Designing an antibody against a bacterial NADH-flavin reductase

The target is an NADH-flavin reductase from Betaproteobacteria, or possibly one domain of it. The binder is an antibody Fv, made of a heavy-chain and a light-chain variable domain. All structures and binding effects here are model predictions, and none is an experimental finding.

Target sequence: MVVGGAGSLEVAPGVQLVDTPEFPEQWKASALGAREALNLLRAETELNWTLLSPSAMLQPGQRTGQFRLGKDQLLVDAEGNSHISVEDYAVAMIDELEKGEHPRSRFTVGY

Starting design: VH: EVQLVESGGGLVQPGGSLRLSCAASGYTIDAYGINWVRQAPGKGLEWMGWILAKKDKTIYADSVKGRFTFSLDTSKSTAYLQMNSLRAEDTAVYYCARKTIFSFLSYWGQGTLVTVSS VL: DIQMTQSPSSLSASVGDRVTITCKASQNVDDFLAWYQQKPGKAPKALIYSGFFKASGVPYRFSGSGSGTDFTLTISSLQPEDFATYYCQQRSKYTYTFGQGTKVEIK

In silico complex, binder last:
């Protein structure tokens, strides 16, 4: 189980979050590195990896247990924001460790 | 390149109506929230509300609720602000601004002046 | 409603000075605070969001800090182009509220 970044999630077909002009400059190098790490994992043939990407904003908040799961596209809520609490990110991670529903794939979590 | 251009400002009498336009280019207008912000001469910024058509959501600030209406025409890539029952205190430069998924206003138009005077 | 109070309302400073502007929220807004710069006759320009992230193209001398109710914008070495009015803005839930602004003038 790998903690992923949001930068490789798509905001539109073929457009990744890290490549948008709104993406913060101070995080860009880290996000590009996380994108490359995912690319390397996708070439892996022997390890049973799973990677969980957060929403665009991952911040301390509350544990609600109520969130959505996605694949390669950025989750956006009814207000047009992309966010998840650190607590609920951890719940999604523990749920996957118990259920194993995303073998050799990246998934994402958001409200 | 994302651009927003306001138009439709001018002089209007108290009690009158005016419709402002915000023409958007460089992105799909219904995918991001469009905010309206006004600034009375010599005063600070006042948020008026936002519309996000793709989520069918519109929020108005209390100061304009009931008198002002936001709408979108996606075929023309244009947001509209309908202002009714205008008052002298509505005199301001009106801006449209696009909200990002990071919840800040990253792109602003140049503003259009509305003057409400006898 | 959440009220945003900026301090000071105005200040005079010289080129090269360190400038600090504060913004206080009437209730907890977590990290959902942005800073904007506005020059006369121009639209506002985003500087900082979520308390400390710089918007694209913002000079290194601008920094943001704080969370909850107390936030600070710092300009480490004031430049001639930094004379402007600065606004904080909260986003908590569905509404946005601007502070009253801080005018930075040349001494």
């Amino acid at each position: 189980m790998v903690v992923g970044g949001a930068g490789s999630l798509e905001v539109a077909p073929g457009v990744q979050l890290v490549d948008t002009p709104e993406f913060p400059e101070q995080w860009k190098a880290s996000a590009l590195g996380a994108r490359e790490a995912l690319n390397l994992l996708r070439a892996e043939t022997e390890l049973n990896w799973t990677l969980l990407s957060p929403s665009a904003m991952l911040q301390p908040g509350q544990r609600t247990g109520q969130f959505r799961l996605g694949k390669d596209q950025l989750l956006v809520d009814a207000e047009g924001n992309s966010h998840i609490s650190v607590e609920d990110y951890a719940v999604a991670m523990i749920d996957e460790l118990e259920k194993g529903e995303h073998p050799r794939s990246r998934f994402t979590v958001g409200y | 390149e994302v651009q927003l251009v306001e138009s439709g400002g001018g002089l209007v009498q108290p009690g009158g109506s005016l419709r402002l336009s915000c023409a958007a280019s460089g992105y799909t207008i219904d995918a991001y929230g469009i905010n309206w912000v006004r600034q009375a001469p010599g005063k600070g910024l006042e948020w008026m509300g936002w519309i996000l058509a793709k989520k069918d959501k519109t929020i108005y600030a209390d100061s304009v609720k009931g008198r002002f209406t936001f709408s979108l025409d996606t075929s023309k890539s244009t947001a509209y602000l309908q202002m009714n029952s205008l008052r002298a205190e509505d005199t301001a430069v009106y801006y449209c601004a696009r909200k990002t998924i990071f919840s800040f206003l990253s792109y602003w138009g140049q503003g259009t002046l509305v003057t409400v005077s006898s | 409603d959440i009220q945003m109070t900026q301090s000071p309302s105005s200040l005079s400073a010289s080129v090269g000075d360190r400038v600090t502007i504060t913004c206080k929220a009437s209730q907890n807004v977590d990290d959902f605070l942005a800073w904007y710069q506005q020059k006369p006759g121009k639209a506002p320009k985003a500087l900082i969001y979520s308390g400390f992230f710089k918007a694209s193209g913002v000079p290194y001398r601008f920094s943001g800090s704080g969370s909850g109710t107390d936030f600070t914008l710092t300009i480490s070495s004031l430049q001639p182009e930094d004379f402007a009015t600065y606004y904080c803005q909260q986003r908590s839930k569905y509404t946005y509220t601007f502070g009253q602004g801080t005018k930075v003038e040349i001494k």

Residues are numbered sequentially along each chain, without an antibody numbering scheme. The target's site is mostly loops: one includes T20 to P24, with the acidic E22, and another includes V76 to N81, with the acidic E79. Helices contribute L17 and W27, and strands add M57, Q59, R68 and S82.

In the starting design, CDR-H3 reaches both loops. Heavy-chain R98 forms a salt bridge with target E22, heavy-chain K99 hydrogen bonds to target N81 and the E79 backbone, and heavy-chain F102 nestles among target L17, E22, F23, P24, A56 and M57. Each mutant is made from the running best and compared with it.

1. The heavy-chain L52R/Y107R mutant is built from the starting design, and it is predicted to be the weaker binder. Heavy-chain L52, in CDR-H2, only grazes target A78, E79 and G80, while heavy-chain Y107, in CDR-H3, grazes target P21 and E22. Arginines might seem natural partners for those glutamates, but the model cannot place either with confidence. There are no reliable new contacts to explain the loss, and the starting design stays.

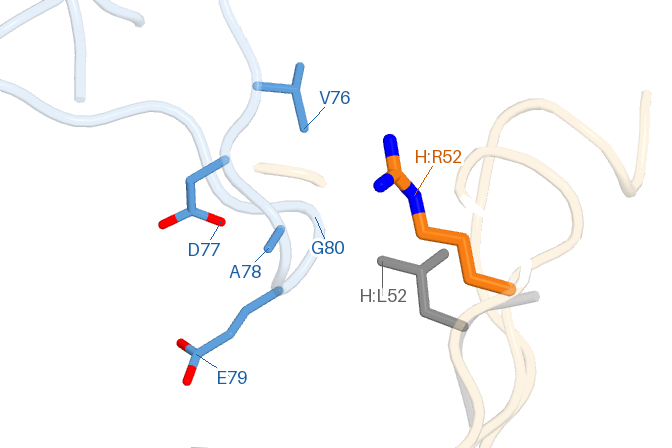
Heavy-chain L52R beside target V76 to G80, with the old side chain in gray, the new one in orange and target residues in blue. Here and below, any dashes link polar atoms that lie close in one sampled model; the text goes by what most predictions agree on, which may be fewer bonds.

2. I101V in heavy-chain CDR-H3 strengthens predicted binding to the target. Both isoleucine and valine rest against target L74 and form a backbone-to-backbone hydrogen bond with target S82. Valine keeps the branched, hydrophobic shape with one carbon fewer and may fit more comfortably, though the contacts themselves do not explain the gain. This mutant becomes the running best.

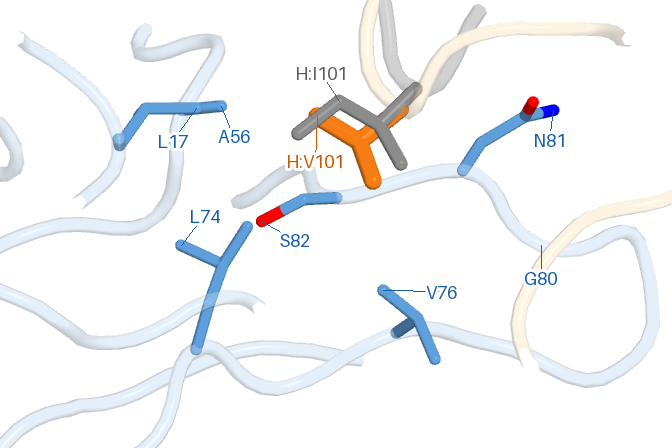
Heavy-chain I101V with target L17, A56, L74, V76 and G80 to S82.

3. After light-chain Y94H, the binder is expected to show about the same affinity as the running best. In that design, this CDR-L3 tyrosine lies against target E79, and histidine keeps the contact while adding a hydrogen bond. Elsewhere, heavy-chain Y107 settles against target P21 and light-chain D31 loses its hydrogen bond to target Q59. The changes may cancel out, and the substitution is not kept.

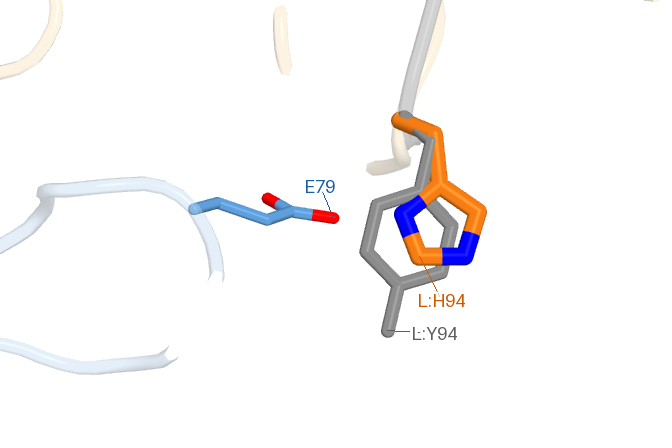
Light-chain Y94H next to target E79.

4. In predicted binding, the mutant with heavy-chain K55R and light-chain K54H is impaired. Heavy-chain K55, in CDR-H2, hydrogen bonds to the backbone of target V76 and leans on V76 and A78, close to the like-charged target R68. Arginine keeps the hydrogen bond and the awkward charge pairing but gives up the packing. Light-chain position 54 only skims the target as either residue, and light-chain R91 gains contact with target N81. The lost packing is a plausible cause, although the substitutions cannot be separated. Both are dropped.

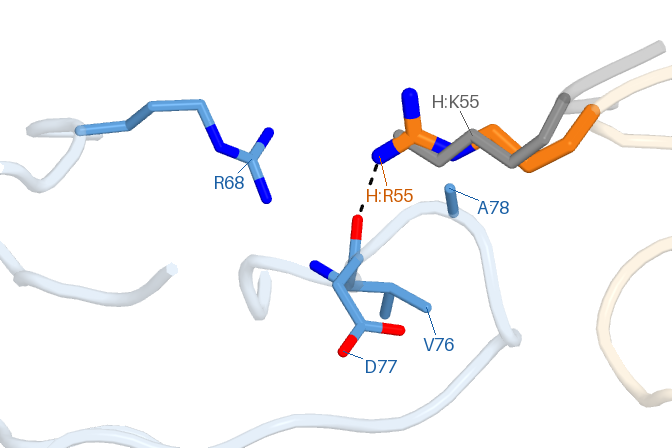
Heavy-chain K55R with target R68, V76, D77 and A78.

5. One would expect the heavy-chain L52Y mutant to bind the target more tightly than the running best. Where leucine hardly reaches target A78, E79 and G80, tyrosine lies against the whole stretch. Alanine and glycine leave a loop's backbone exposed, and a flat ring is probably a good way to cover it. Heavy-chain Y107 also gains a hydrogen bond to target E22, while light-chain D31 loses its bond to target Q59. L52Y is carried forward.

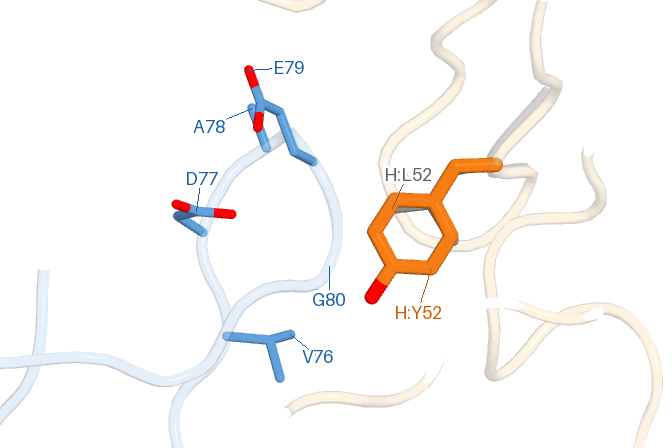
Heavy-chain L52Y alongside target V76 to G80.

6. In the model, light-chain S50G/Y96E appears to compromise binding. Light-chain S50 brushes target M57 and Q59, and glycine brushes only M57. Light-chain Y96 sits at the edge of target E79, whereas glutamate makes no lasting contact. Heavy-chain K55 also loses its packing with target V76, and light-chain Y94 its backbone hydrogen bond to target E79. An acid near E79 may be repelled, but the glycine could contribute too. Neither substitution is kept.

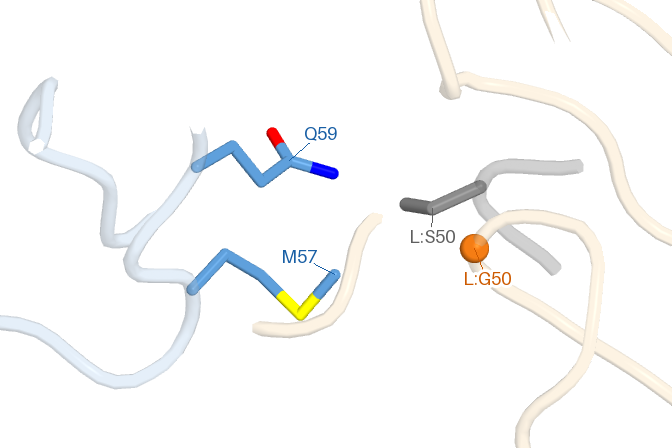
Light-chain S50G near target M57 and Q59.

7. The light-chain F53Y mutant, made from the running best, is predicted to be neither stronger nor weaker. This CDR-L2 ring sits against target W27 and M57 with or without the hydroxyl. The ring presumably does the work on this hydrophobic patch, and phenylalanine stays.

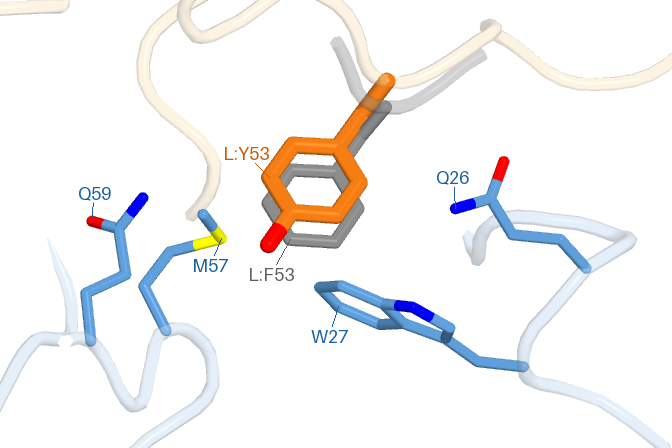
Light-chain F53Y with target Q26, W27, M57 and Q59.

8. R98V/Y107E in heavy-chain CDR-H3 weakens predicted binding. Heavy-chain R98 forms the salt bridge with target E22, and heavy-chain Y107 hydrogen bonds to the same residue. Neither replacement holds a steady contact, and heavy-chain Y52 slips off target A78. Removing a positive charge and adding a negative one near a glutamate is a likely explanation, though the share of each is unknown. The running best stands.

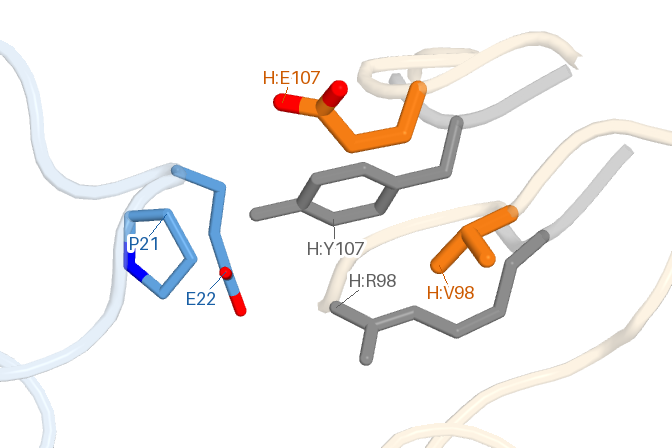
Heavy-chain R98V and Y107E near target P21 and E22.

9. With heavy-chain R98K, computed affinity is on a par with the running best. Lysine preserves the salt bridge to target E22. Heavy-chain S106 now touches and hydrogen bonds to that glutamate, while heavy-chain Y107 lets go of it. This suggests that the positive charge matters more than which side chain carries it. Arginine is retained.

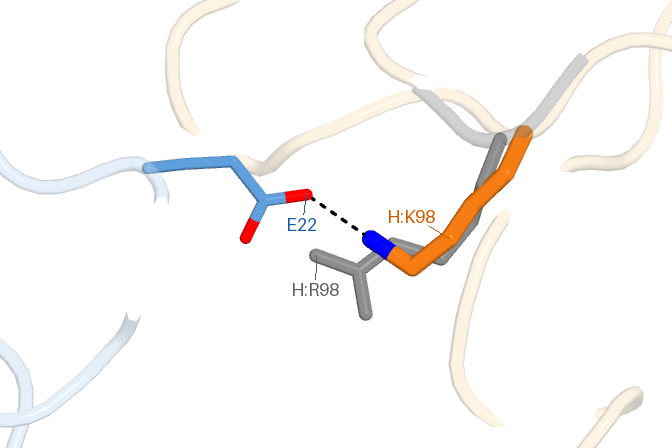
Heavy-chain R98K facing target E22.

10. As for predicted binding, the heavy-chain Y52F mutant is essentially unchanged. Phenylalanine covers target A78, E79 and G80 as tyrosine does, and also reaches target V76, while heavy-chain Y107 loses its hydrogen bond to target E22. The earlier gain at this position therefore seems to come from the ring, with the hydroxyl optional. Tyrosine remains.

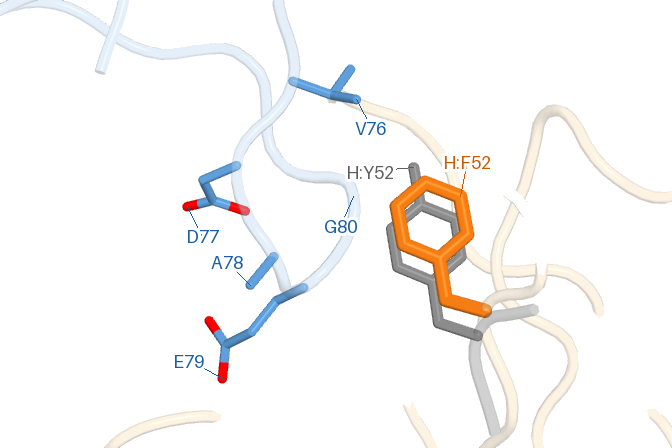
Heavy-chain Y52F alongside target V76 to G80.

11. One would expect heavy-chain G33Q together with light-chain Y94F to give tighter binding. Heavy-chain G33, in CDR-H1, has no lasting contact, but glutamine is long enough to hydrogen bond to the backbone of target E79. Light-chain F94 keeps the tyrosine's packing and backbone hydrogen bond with E79 and extends to target A78. Heavy-chain Y107 loses its hydrogen bond to target E22. Either substitution could supply the gain, since each adds contact with the same loop, and both enter the running best.

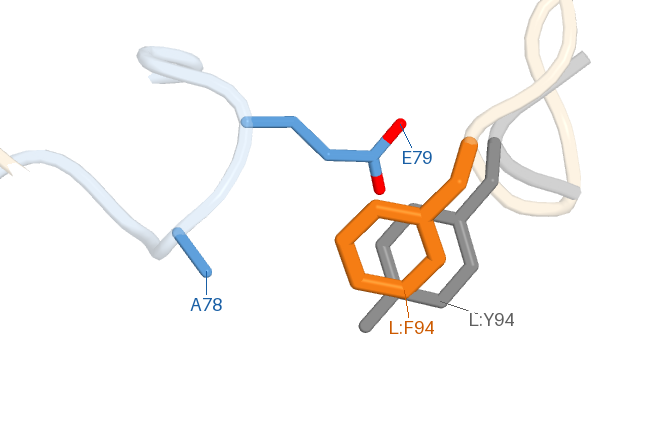
Light-chain Y94F with target A78 and E79.

12. By the model's estimate, heavy-chain Y32W/Y52V appears to compromise binding severely. Heavy-chain Y32 lightly touches target V11, T20 and E22, and tryptophan finds no stable contact, though heavy-chain I29 now meets V11. Valine at heavy-chain 52 only grazes target A78 and E79, which tyrosine covers along with G80. Heavy-chain K54 loses its packing with target V76, and heavy-chain K55 loses its hydrogen bond there as it moves away from target R68. CDR-H2 seems to come loose without its ring, although the bulky tryptophan may share the blame. The mutant is discarded.

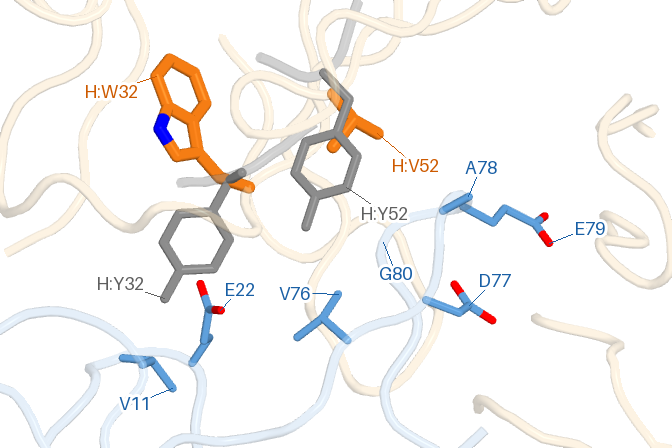
Heavy-chain Y32W and Y52V with target V11, E22 and V76 to G80.

13. The mutant combining heavy-chain S103G and light-chain S56P is predicted to be a stronger binder than the running best. Heavy-chain S103 hydrogen bonds to target N81, which glycine scarcely touches. Light-chain S56 hydrogen bonds to the backbone of target F23, whereas proline presses against target E22. Both serines thus give up their hydrogen bonds, and the contacts account poorly for the gain. Proline may stiffen its loop, or glycine may let CDR-H3 relax. The pair is carried forward.

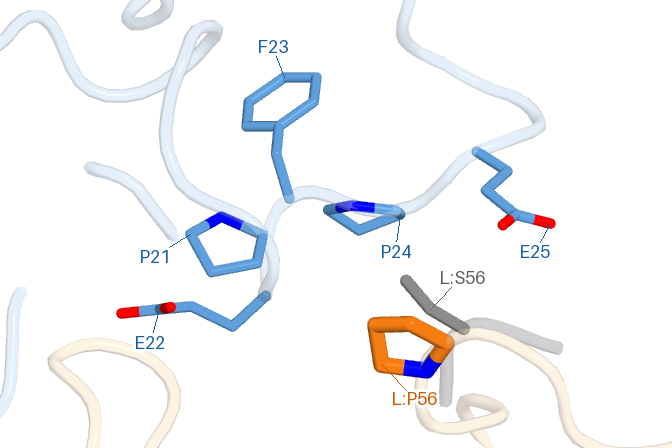
Light-chain S56P beside target P21 to E25.

14. K55S in heavy-chain CDR-H2 leaves predicted binding much as it is. Serine gives up the lysine's contacts with target V76, but stays against target A78 and hydrogen bonds to its backbone. It also removes the positive charge near target R68, which may offset the lost packing. Lysine stays.

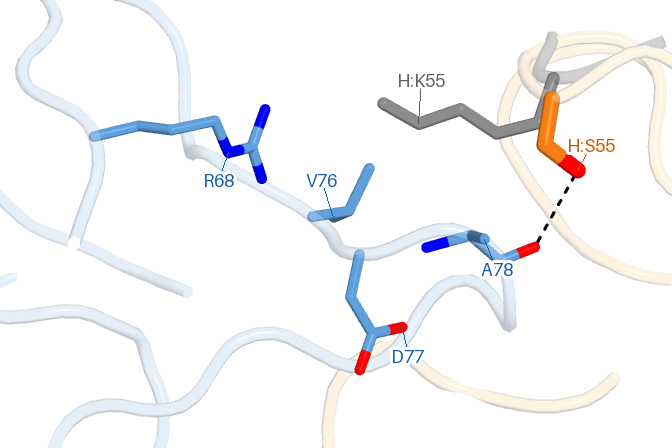
Heavy-chain K55S with target R68, V76, D77 and A78.

15. When light-chain F53Y is made in the current running best, predicted affinity stays about level. Phenylalanine here contacts target W27, M57 and Q59. Tyrosine keeps W27 and M57 and trades the Q59 packing for a hydrogen bond, apparently an even exchange. The substitution is not adopted.

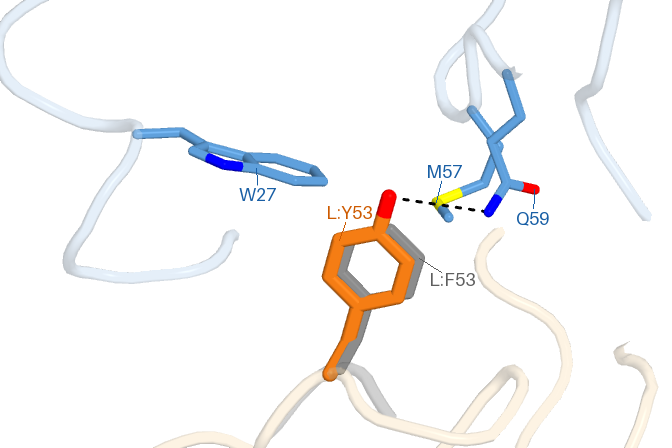
Light-chain F53Y with target W27, M57 and Q59.

The overall best is mutant 13, which carries heavy-chain G33Q/L52Y/I101V/S103G and light-chain S56P/Y94F. It is predicted to bind far better than the starting design, and its interface is modelled with confidence.

Final design: VH: EVQLVESGGGLVQPGGSLRLSCAASGYTIDAYQINWVRQAPGKGLEWMGWIYAKKDKTIYADSVKGRFTFSLDTSKSTAYLQMNSLRAEDTAVYYCARKTVFGFLSYWGQGTLVTVSS VL: DIQMTQSPSSLSASVGDRVTITCKASQNVDDFLAWYQQKPGKAPKALIYSGFFKAPGVPYRFSGSGSGTDFTLTISSLQPEDFATYYCQQRSKFTYTFGQGTKVEIK

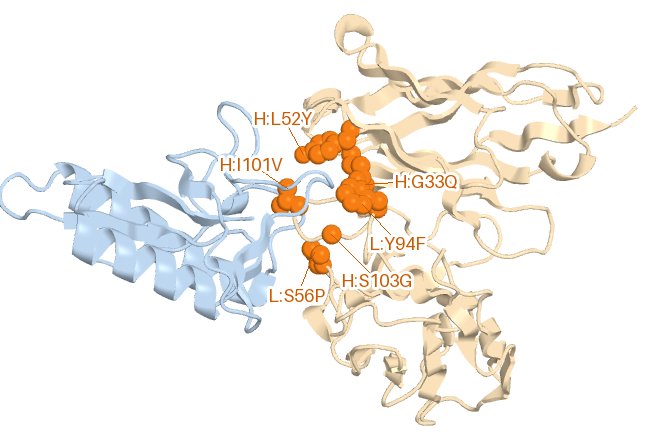
The whole final complex, with the target in pale blue, the binder in pale orange and the side chains that differ from the start as orange spheres.

What does this target want from a binder? The predictions favor close coverage of its A78 to G80 stretch, with an aromatic ring, tyrosine or phenylalanine, at heavy-chain 52. Heavy-chain Q33 and light-chain F94 are favored as a pair on the same loop. At target E22, they favor a positive partner, either arginine or lysine at heavy-chain 98.

In the rest of CDR-H3, valine is preferred to isoleucine at heavy-chain 101, against target L74. Heavy-chain K99 and F102 make central polar and hydrophobic contacts, though neither is varied. Heavy-chain G103 and light-chain P56 are also favored as a pair. Either phenylalanine or tyrosine suits light-chain 53, against target W27 and M57, and either lysine or serine suits heavy-chain 55.

The predictions argue against acids near target E22 or E79, valine at heavy-chain 52 or 98, tryptophan at heavy-chain 32, and arginine at heavy-chain 52, 55 or 107. Each of these warnings comes from a double mutant, so none convicts a single substitution. A new hydrogen bond is also no guarantee of better predicted binding: the clearest gain from added contact comes from a ring lying across the target's loop.